Engineer: The target is the heterocyst frequency control protein PatD from Cyanophyceae, possibly a single domain of it: MILMVSLPYPSRYQTLKEQLQAVERLAIASQPDVAQVQAAFLQAQQWFQQAILDDTEAAIPEAIAGEVQAYGVELNKQLRLLGIDVMFLQSSRQAQTRMQRQAQIRDRLQLLQTYCDRVLALDSDPAADSEPPSA

The starting minibinder is: SEEDLTPEEKEDAIETREALSLFKENIKNMSEKAAFQLFKEMTALQLGLKDAKELEEEEIKEIRKIFEILVYKSFEEAASQLILFLVRVRKKRA

Predicted structure:
Amino acid sequence: MILMVSLPYPSRYQTLKEQLQAVERLAIASQPDVAQVQAAFLQAQQWFQQAILDDTEAAIPEAIAGEVQAYGVELNKQLRLLGIDVMFLQSSRQAQTRMQRQAQIRDRLQLLQTYCDRVLALDSDPAADSEPPSA
Amino acid sequence: SEEDLTPEEKEDAIETREALSLFKENIKNMSEKAAFQLFKEMTALQLGLKDAKELEEEEIKEIRKIFEILVYKSFEEAASQLILFLVRVRKKRA
Repeated sequence: MILMVSLPYPSRYQTLKEQLQAVERLAIASQPDVAQVQAAFLQAQQWFQQAILDDTEAAIPEAIAGEVQAYGVELNKQLRLLGIDVMFLQSSRQAQTRMQRQAQIRDRLQLLQTYCDRVLALDSDPAADSEPPSA
Repeated sequence: SEEDLTPEEKEDAIETREALSLFKENIKNMSEKAAFQLFKEMTALQLGLKDAKELEEEEIKEIRKIFEILVYKSFEEAASQLILFLVRVRKKRA
């Protein structure tokens, strides 16, 4: 909690990505422990809510703020859908259903990680919305 | 009727009831509007669709009726209606 307040915005998205990778490892195991998957998901969701949606202390450069906000909206949507995916994994009773839910979870987690990577890329290369070179 | 379902469909019905029970717990602190939007997404994913945008208008109308039963009438009636709706739509889309 306290360390979250002091983190710059790229580190907050890197932390989210690492938490999503932890969810992925647990969820795609051949016999997933659904309680551990749920716990990892809730940790990532709480981090996203607290460190990305609720905490405005991290300065985001004005040149990229609109794009970062747009990715935040997409991350929020996909995290809600991931919550539904985990709920379905928890309720699955047949191996075929479980495998289908695991594939959906893997695909959504890859999309979420892609969005994190795109935000992180804006920090290292803001050229698309940077001021043009002096003429 | 649920009594006419195949063994595979009956097993899916058990999973659907469990998912609906978890959904009901997840919406306790949501507005009814937000809860309905989440219910549409859940139902779309249950049908194997990408998201609720792929639902047909008539399917959305049926989903709303089922959601209203869940909120205003009874869990078991809503679960039964959801199960039969999913079976019917899966057959239609197959």

Analyst: All structures and outcomes here come from prediction, not measurement.

Engineer: The first round is E15D+M42I. On binder helix 1, E15 contacts target S92, R93, Q94 and T97; on helix 2, M42 meets target I84, M87 and F88. What happens?

Analyst: Predicted affinity is far lower, and no reliable pose emerges. Shorter aspartate may lose glutamate's hydrogen bonds to the target backbone, or branched isoleucine may fit poorly.

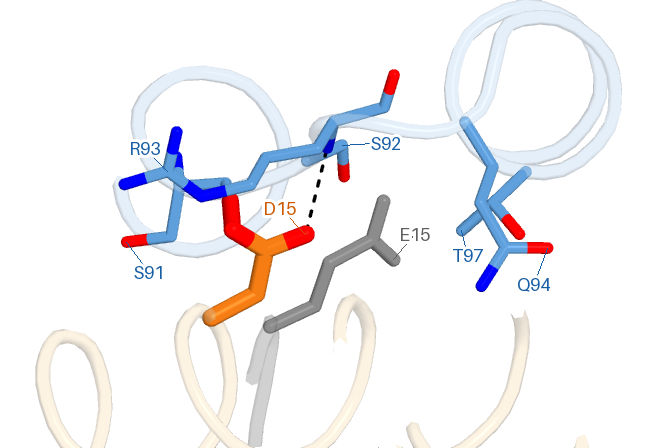
E15D near target S91, S92, R93, Q94 and T97, with the old side chain gray, the new orange and target residues blue. Each close-up shows one of several predicted models, with close polar atoms joined by dashes; only those that persist from model to model count as bonds in the text.

Engineer: What about E11H+I14W in helix 1? E11 forms a salt bridge with target R93, which I14 also touches.

Analyst: The pair is strongly disfavored by the calculation, leaving the binder's placement uncertain. Lost charge pairing or tryptophan's bulk could be responsible.

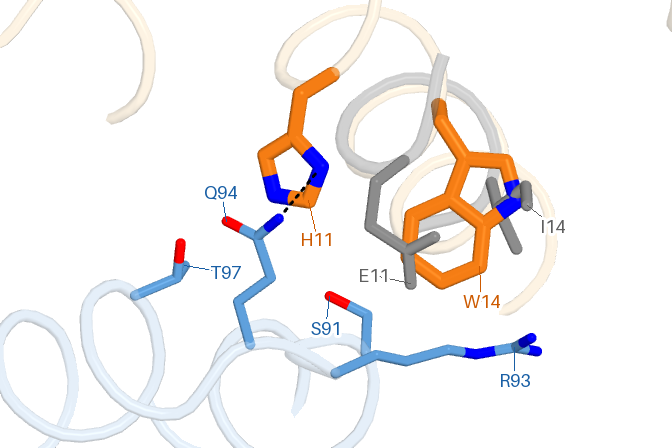
E11H+I14W near target R93 and Q94.

Engineer: And E11Q+L45M? E11 pairs with target R93, while L45, in helix 2, rests against target I84 and F88.

Analyst: This is expected to be a weaker binder. It sits differently, with Q11 grazing target V73 and M45 against target G83, suggesting the original contacts help orient it.

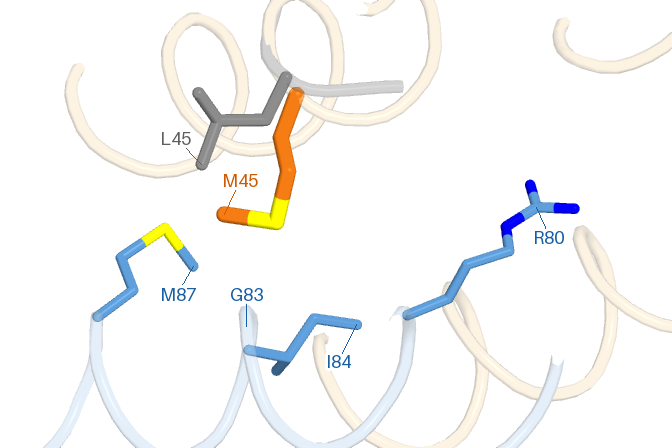
L45M near target G83 and I84, with the earlier binder superimposed.

Engineer: How does E15P+L22A fare? E15 holds the target loop around R93, and L22, also in helix 1, touches target M87 and Q90.

Analyst: Predicted affinity is about unchanged, so the starting design stays. In a different pose, P15 meets target R80 and A22 meets target I84, perhaps offsetting what is lost.

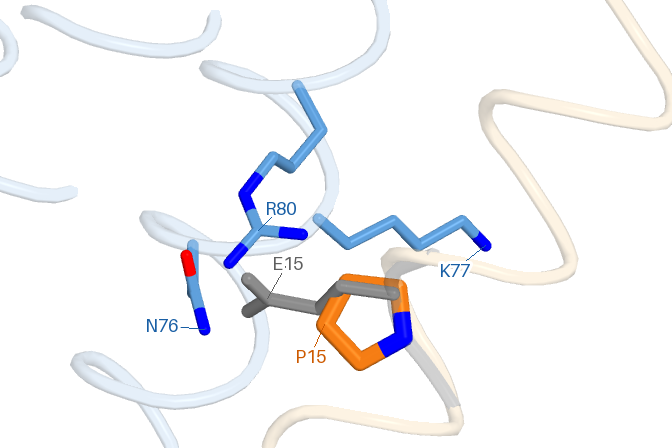
E15P near target K77 and R80, with the earlier binder superimposed.

Engineer: Next is N26K+S31P. N26, in helix 1, only brushes target M87, and loop residue S31 has no lasting contact.

Analyst: This is expected to be a far stronger binder and becomes the best design so far. Neither new residue steadily touches the target, so contacts don't explain it. Lysine may suit the helix better, or proline may stiffen the loop.

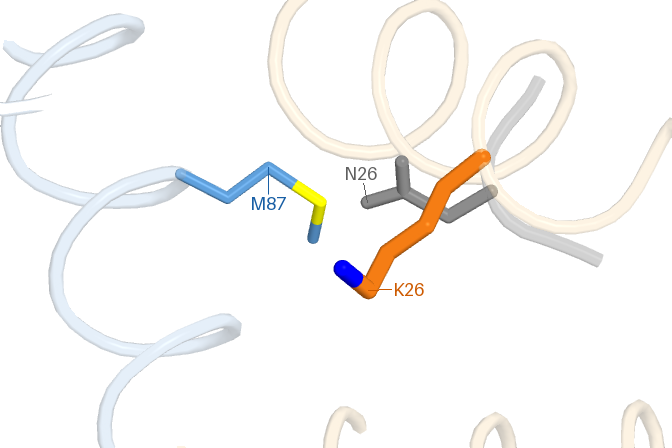
N26K near target M87.

Engineer: From there, what does K26Y+Q46L do? K26 has no steady partner, and Q46, in helix 2, lies against target F88.

Analyst: It is predicted to impair binding greatly. Y26 reaches target M87 and L46 still meets target F88, but the pose shifts. Binder F23 and M42 lose target M87, and binder L45 loses target I84, which probably outweighs the added contact.

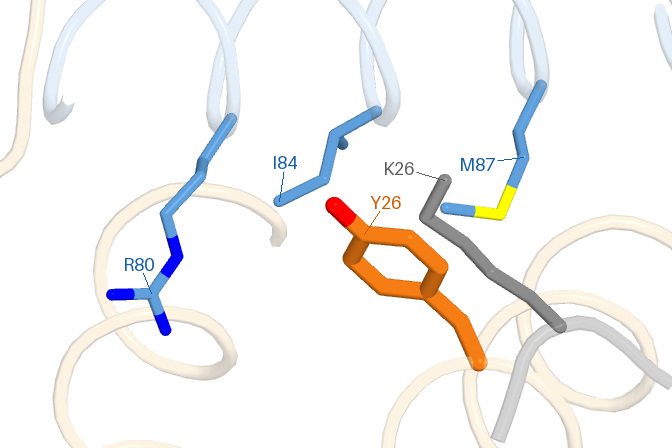
K26Y near target R80, I84 and M87.

Engineer: And E15P+K50E? E15 grips the target's R93 loop, while K50, in a binder loop, grazes target L81.

Analyst: It comes out far behind in the prediction. The binder repositions, with P15 on target R80 and E50 lacking a steady partner. Proline cannot reproduce glutamate's hydrogen bonds, but it was tolerated earlier, so the accompanying swap or the background likely matters.

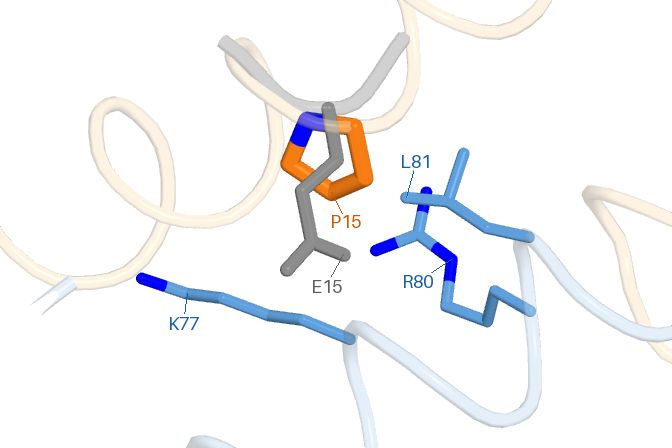
E15P near target K77, R80 and L81, with the earlier binder superimposed.

Engineer: What about E11D+E18M? E11 now touches target Q94; E18, in helix 1, contacts target S91 and forms a salt bridge with target R93.

Analyst: The prediction is about level, and neither swap is kept. D11 hydrogen-bonds to target Q94, and M18 lies along target S91 and R93. These contacts may compensate for the salt bridge.

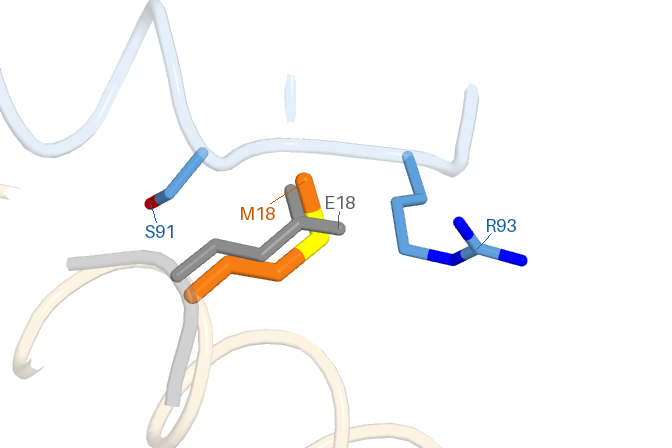
E18M near target S91 and R93.

Engineer: Then A19L+L45Y? A19, in helix 1, meets target F88, and L45 covers target L81, I84 and F88.

Analyst: Predicted affinity is much lower. L19 adds target M87, but Y45 trades target L81 and I84 for Q104. Binder E15, M42 and D51 also lose contacts, suggesting that the larger side chains disturb the fit.

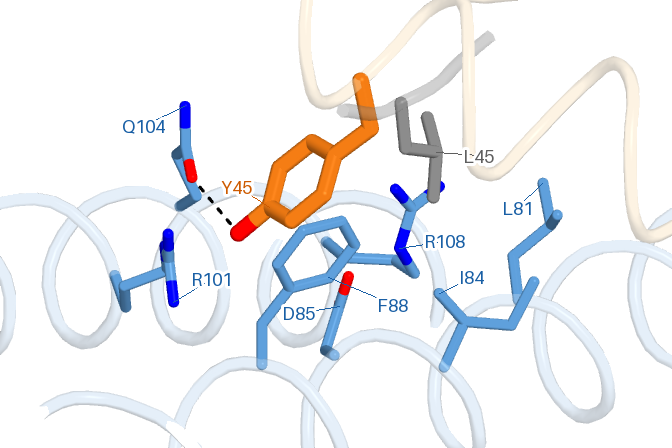
L45Y near target L81, I84, F88 and Q104.

Engineer: How about L22D+L45F? L22 sits against target M87 and Q90, and L45 against target L81, I84 and F88.

Analyst: The calculation heavily disfavors it and finds no dependable pose. A charge beside target M87 is plausibly costly, though the phenylalanine could also contribute.

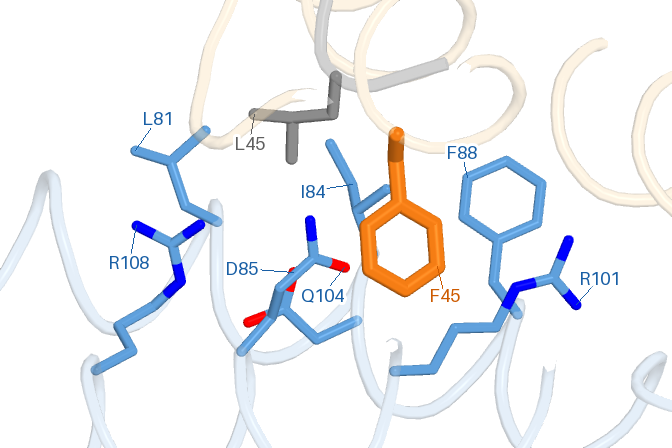
L45F near target L81, I84 and F88.

Engineer: And L22F+E41V? L22 contacts target M87 and Q90, while E41, in helix 2, leans on target L81.

Analyst: This is expected to be a much weaker binder, with no clear placement. The ring may crowd target M87, or valine may destabilize helix 2.

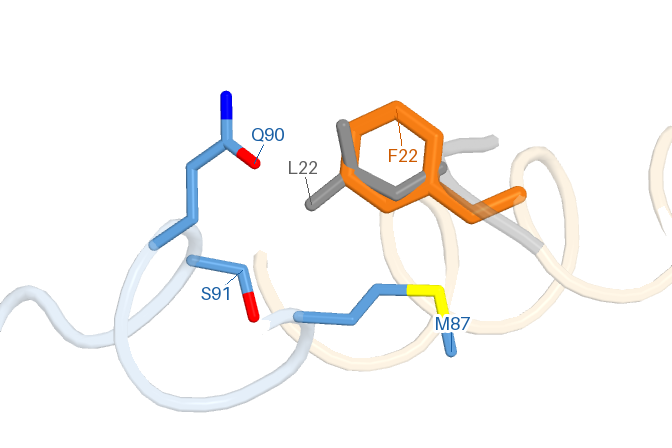
L22F near target M87, Q90 and S91.

Engineer: What of E41I+Q46A, where E41 touches target L81 and Q46 touches target F88?

Analyst: It falls far behind in the prediction. I41 keeps target L81, but A46 only skims target F88 and R101, and binder D51 loses target K77. Alanine may be too short, although neither swap is tested alone.

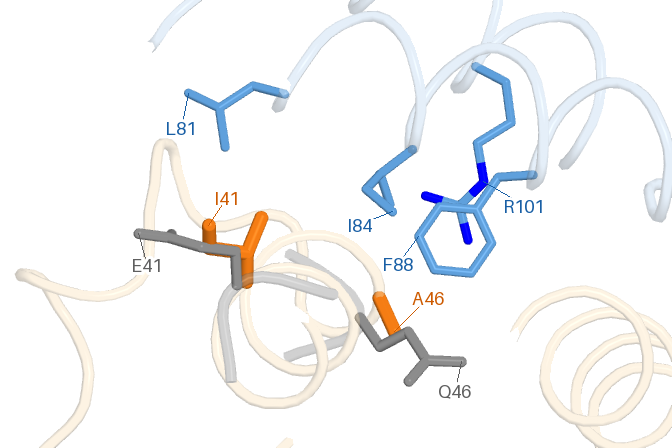
E41I+Q46A near target L81, F88 and R101.

Engineer: Next is E18I+M42F. E18 touches target S91 and pairs with target R93; M42 contacts target I84, M87 and F88.

Analyst: It is predicted to improve binding and becomes the best design so far. I18 rests on target S91 and R93, F42 meets target I84 and F88, and binder K26 gains target M87. Isoleucine may suit arginine's nonpolar stem and the ring may complement the hydrophobic patch, but their contributions can't be separated.

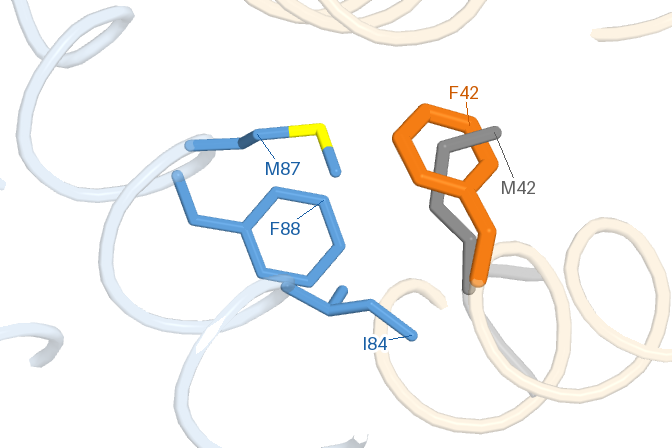
M42F near target I84, M87 and F88.

Engineer: On that design, what about A19I+L38M? A19 touches target F88, and its backbone hydrogen-bonds to target S91. L38, in helix 2, meets target I84.

Analyst: Predicted affinity is far lower. I19 contacts target M87, F88 and S91, while M38 hardly reaches the target. Binder L22 loses target M87, and binder E15 loses its hydrogen bond to target T97. Bulk at position 19 may wedge helix 1 away.

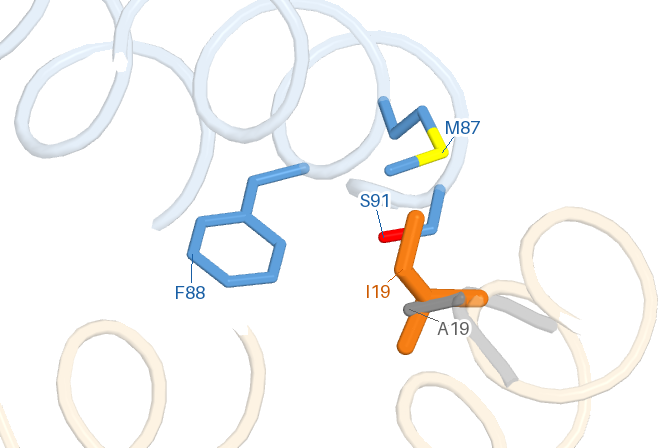
A19I near target M87, F88 and S91.

Engineer: And I18T+F42L? I18 lies on target S91 and R93, and F42 on target I84 and F88.

Analyst: The pair is strongly disfavored by the calculation. L42 keeps the same partners, but T18 loses target R93 and binder F23 loses target M87. The smaller side chains probably fill the interface less well.

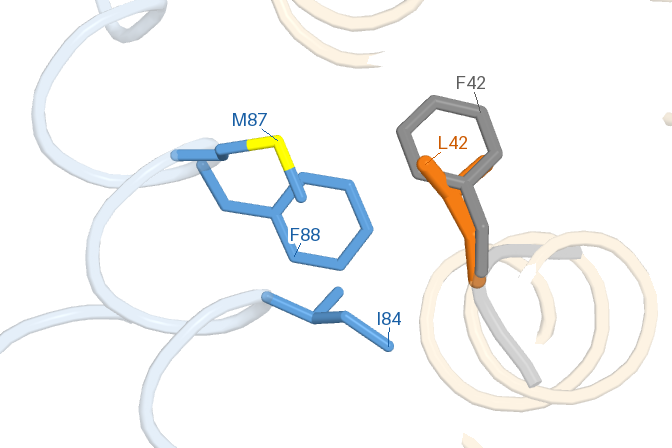
F42L near target I84, M87 and F88.

Engineer: How does E15Y+Q46E do? E15 hydrogen-bonds to target T97 and the backbone of target R93; Q46 touches target F88.

Analyst: It is predicted to impair binding severely, and no trustworthy pose appears. Tyrosine may not fit glutamate's polar niche, and a charge may be unwelcome beside target F88.

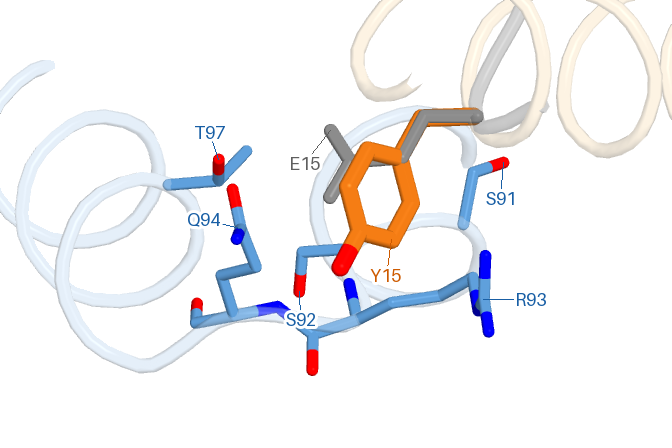
E15Y laid onto the earlier pose, near target R93, Q94 and T97.

Engineer: What about E41R+Q46F, replacing the residues against target L81 and F88, respectively?

Analyst: This is expected to be a far weaker binder. It docks differently, with R41 on target M87 and F46 on target R80. Charge reversal or added bulk may unsettle the earlier arrangement.

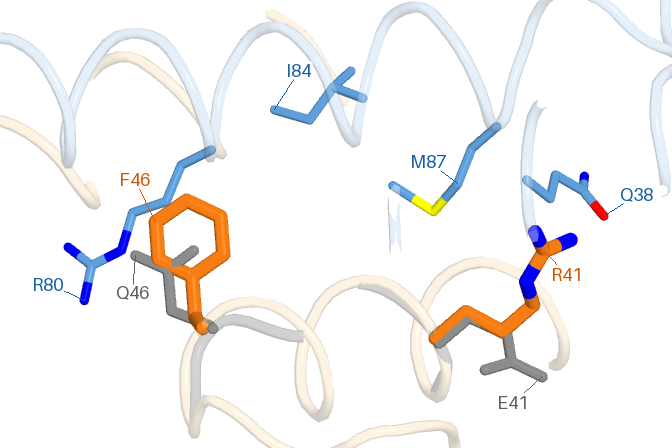
E41R+Q46F near target R80 and M87, with the earlier binder superimposed.

Engineer: And L45F+K50R? L45 covers target L81, I84 and F88, and K50 now hydrogen-bonds to the backbone of target A135.

Analyst: It comes out far behind in the prediction. F45 keeps target I84 and F88 but exchanges L81 for the target's polar D85, R101 and Q104. R50 loses the hydrogen bond and merely brushes target L81. Either change could be costly.

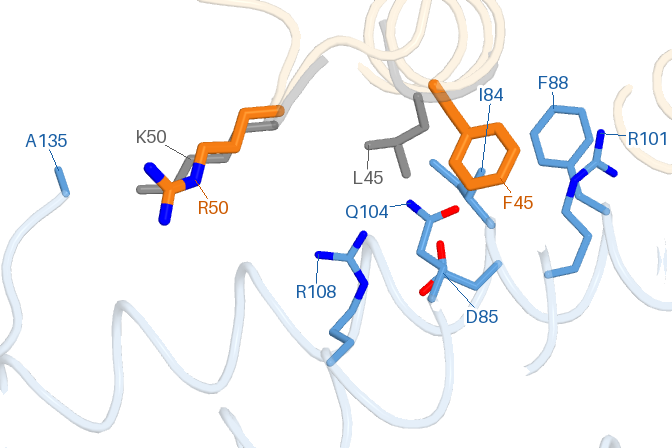
L45F+K50R near target D85, F88, Q104 and A135.

Engineer: What does I18V+L45F give? I18 touches target S91 and R93, and L45 touches target L81, I84 and F88.

Analyst: Predicted affinity is much lower. V18 loses target R93, and F45 again leaves target L81 for D85 and Q104. Valine seems too short and phenylalanine too large, though neither is isolated.

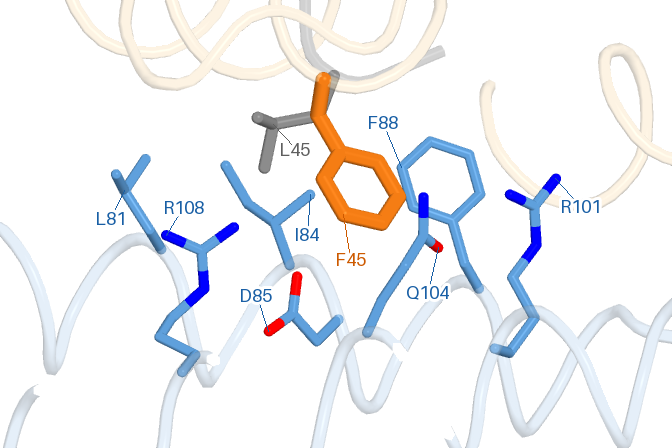
L45F near target L81, D85, F88 and Q104.

Engineer: Which design is best overall?

Analyst: The one carrying E18I+N26K+S31P+M42F, which has a confidently modelled interface and far higher predicted affinity than the start: SEEDLTPEEKEDAIETRIALSLFKEKIKNMPEKAAFQLFKEFTALQLGLKDAKELEEEEIKEIRKIFEILVYKSFEEAASQLILFLVRVRKKRA

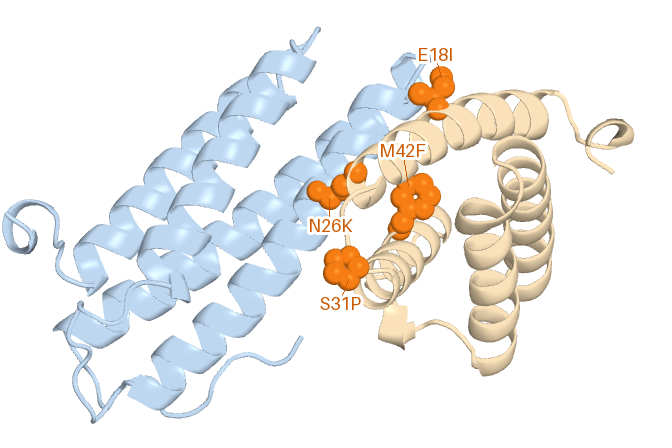
The final complex, with the target pale blue, the binder pale orange and the E18I+N26K+S31P+M42F side chains as orange spheres.

Engineer: What does this target want from a binder?

Analyst: The predictions favor close nonpolar cover of target L81, I84, M87 and F88. The binder supplies it with a small A19, leucines at 22, 38 and 45, and aromatic F23 and F42, flanked by the long polar E41 and Q46. Around target R93, they favor an acidic residue at binder position 11, hydrogen bonding from E15, and nonpolar I14 and I18. Binder K26 and P31 are favored together, possibly for supporting the fold.

Because the swaps come in pairs, individual blame is tentative. Still, the predictions argue against extra bulk at binder position 19, rings at 22 or 45, a charge at 22, smaller residues at 18 and 42, and replacing E41 or Q46.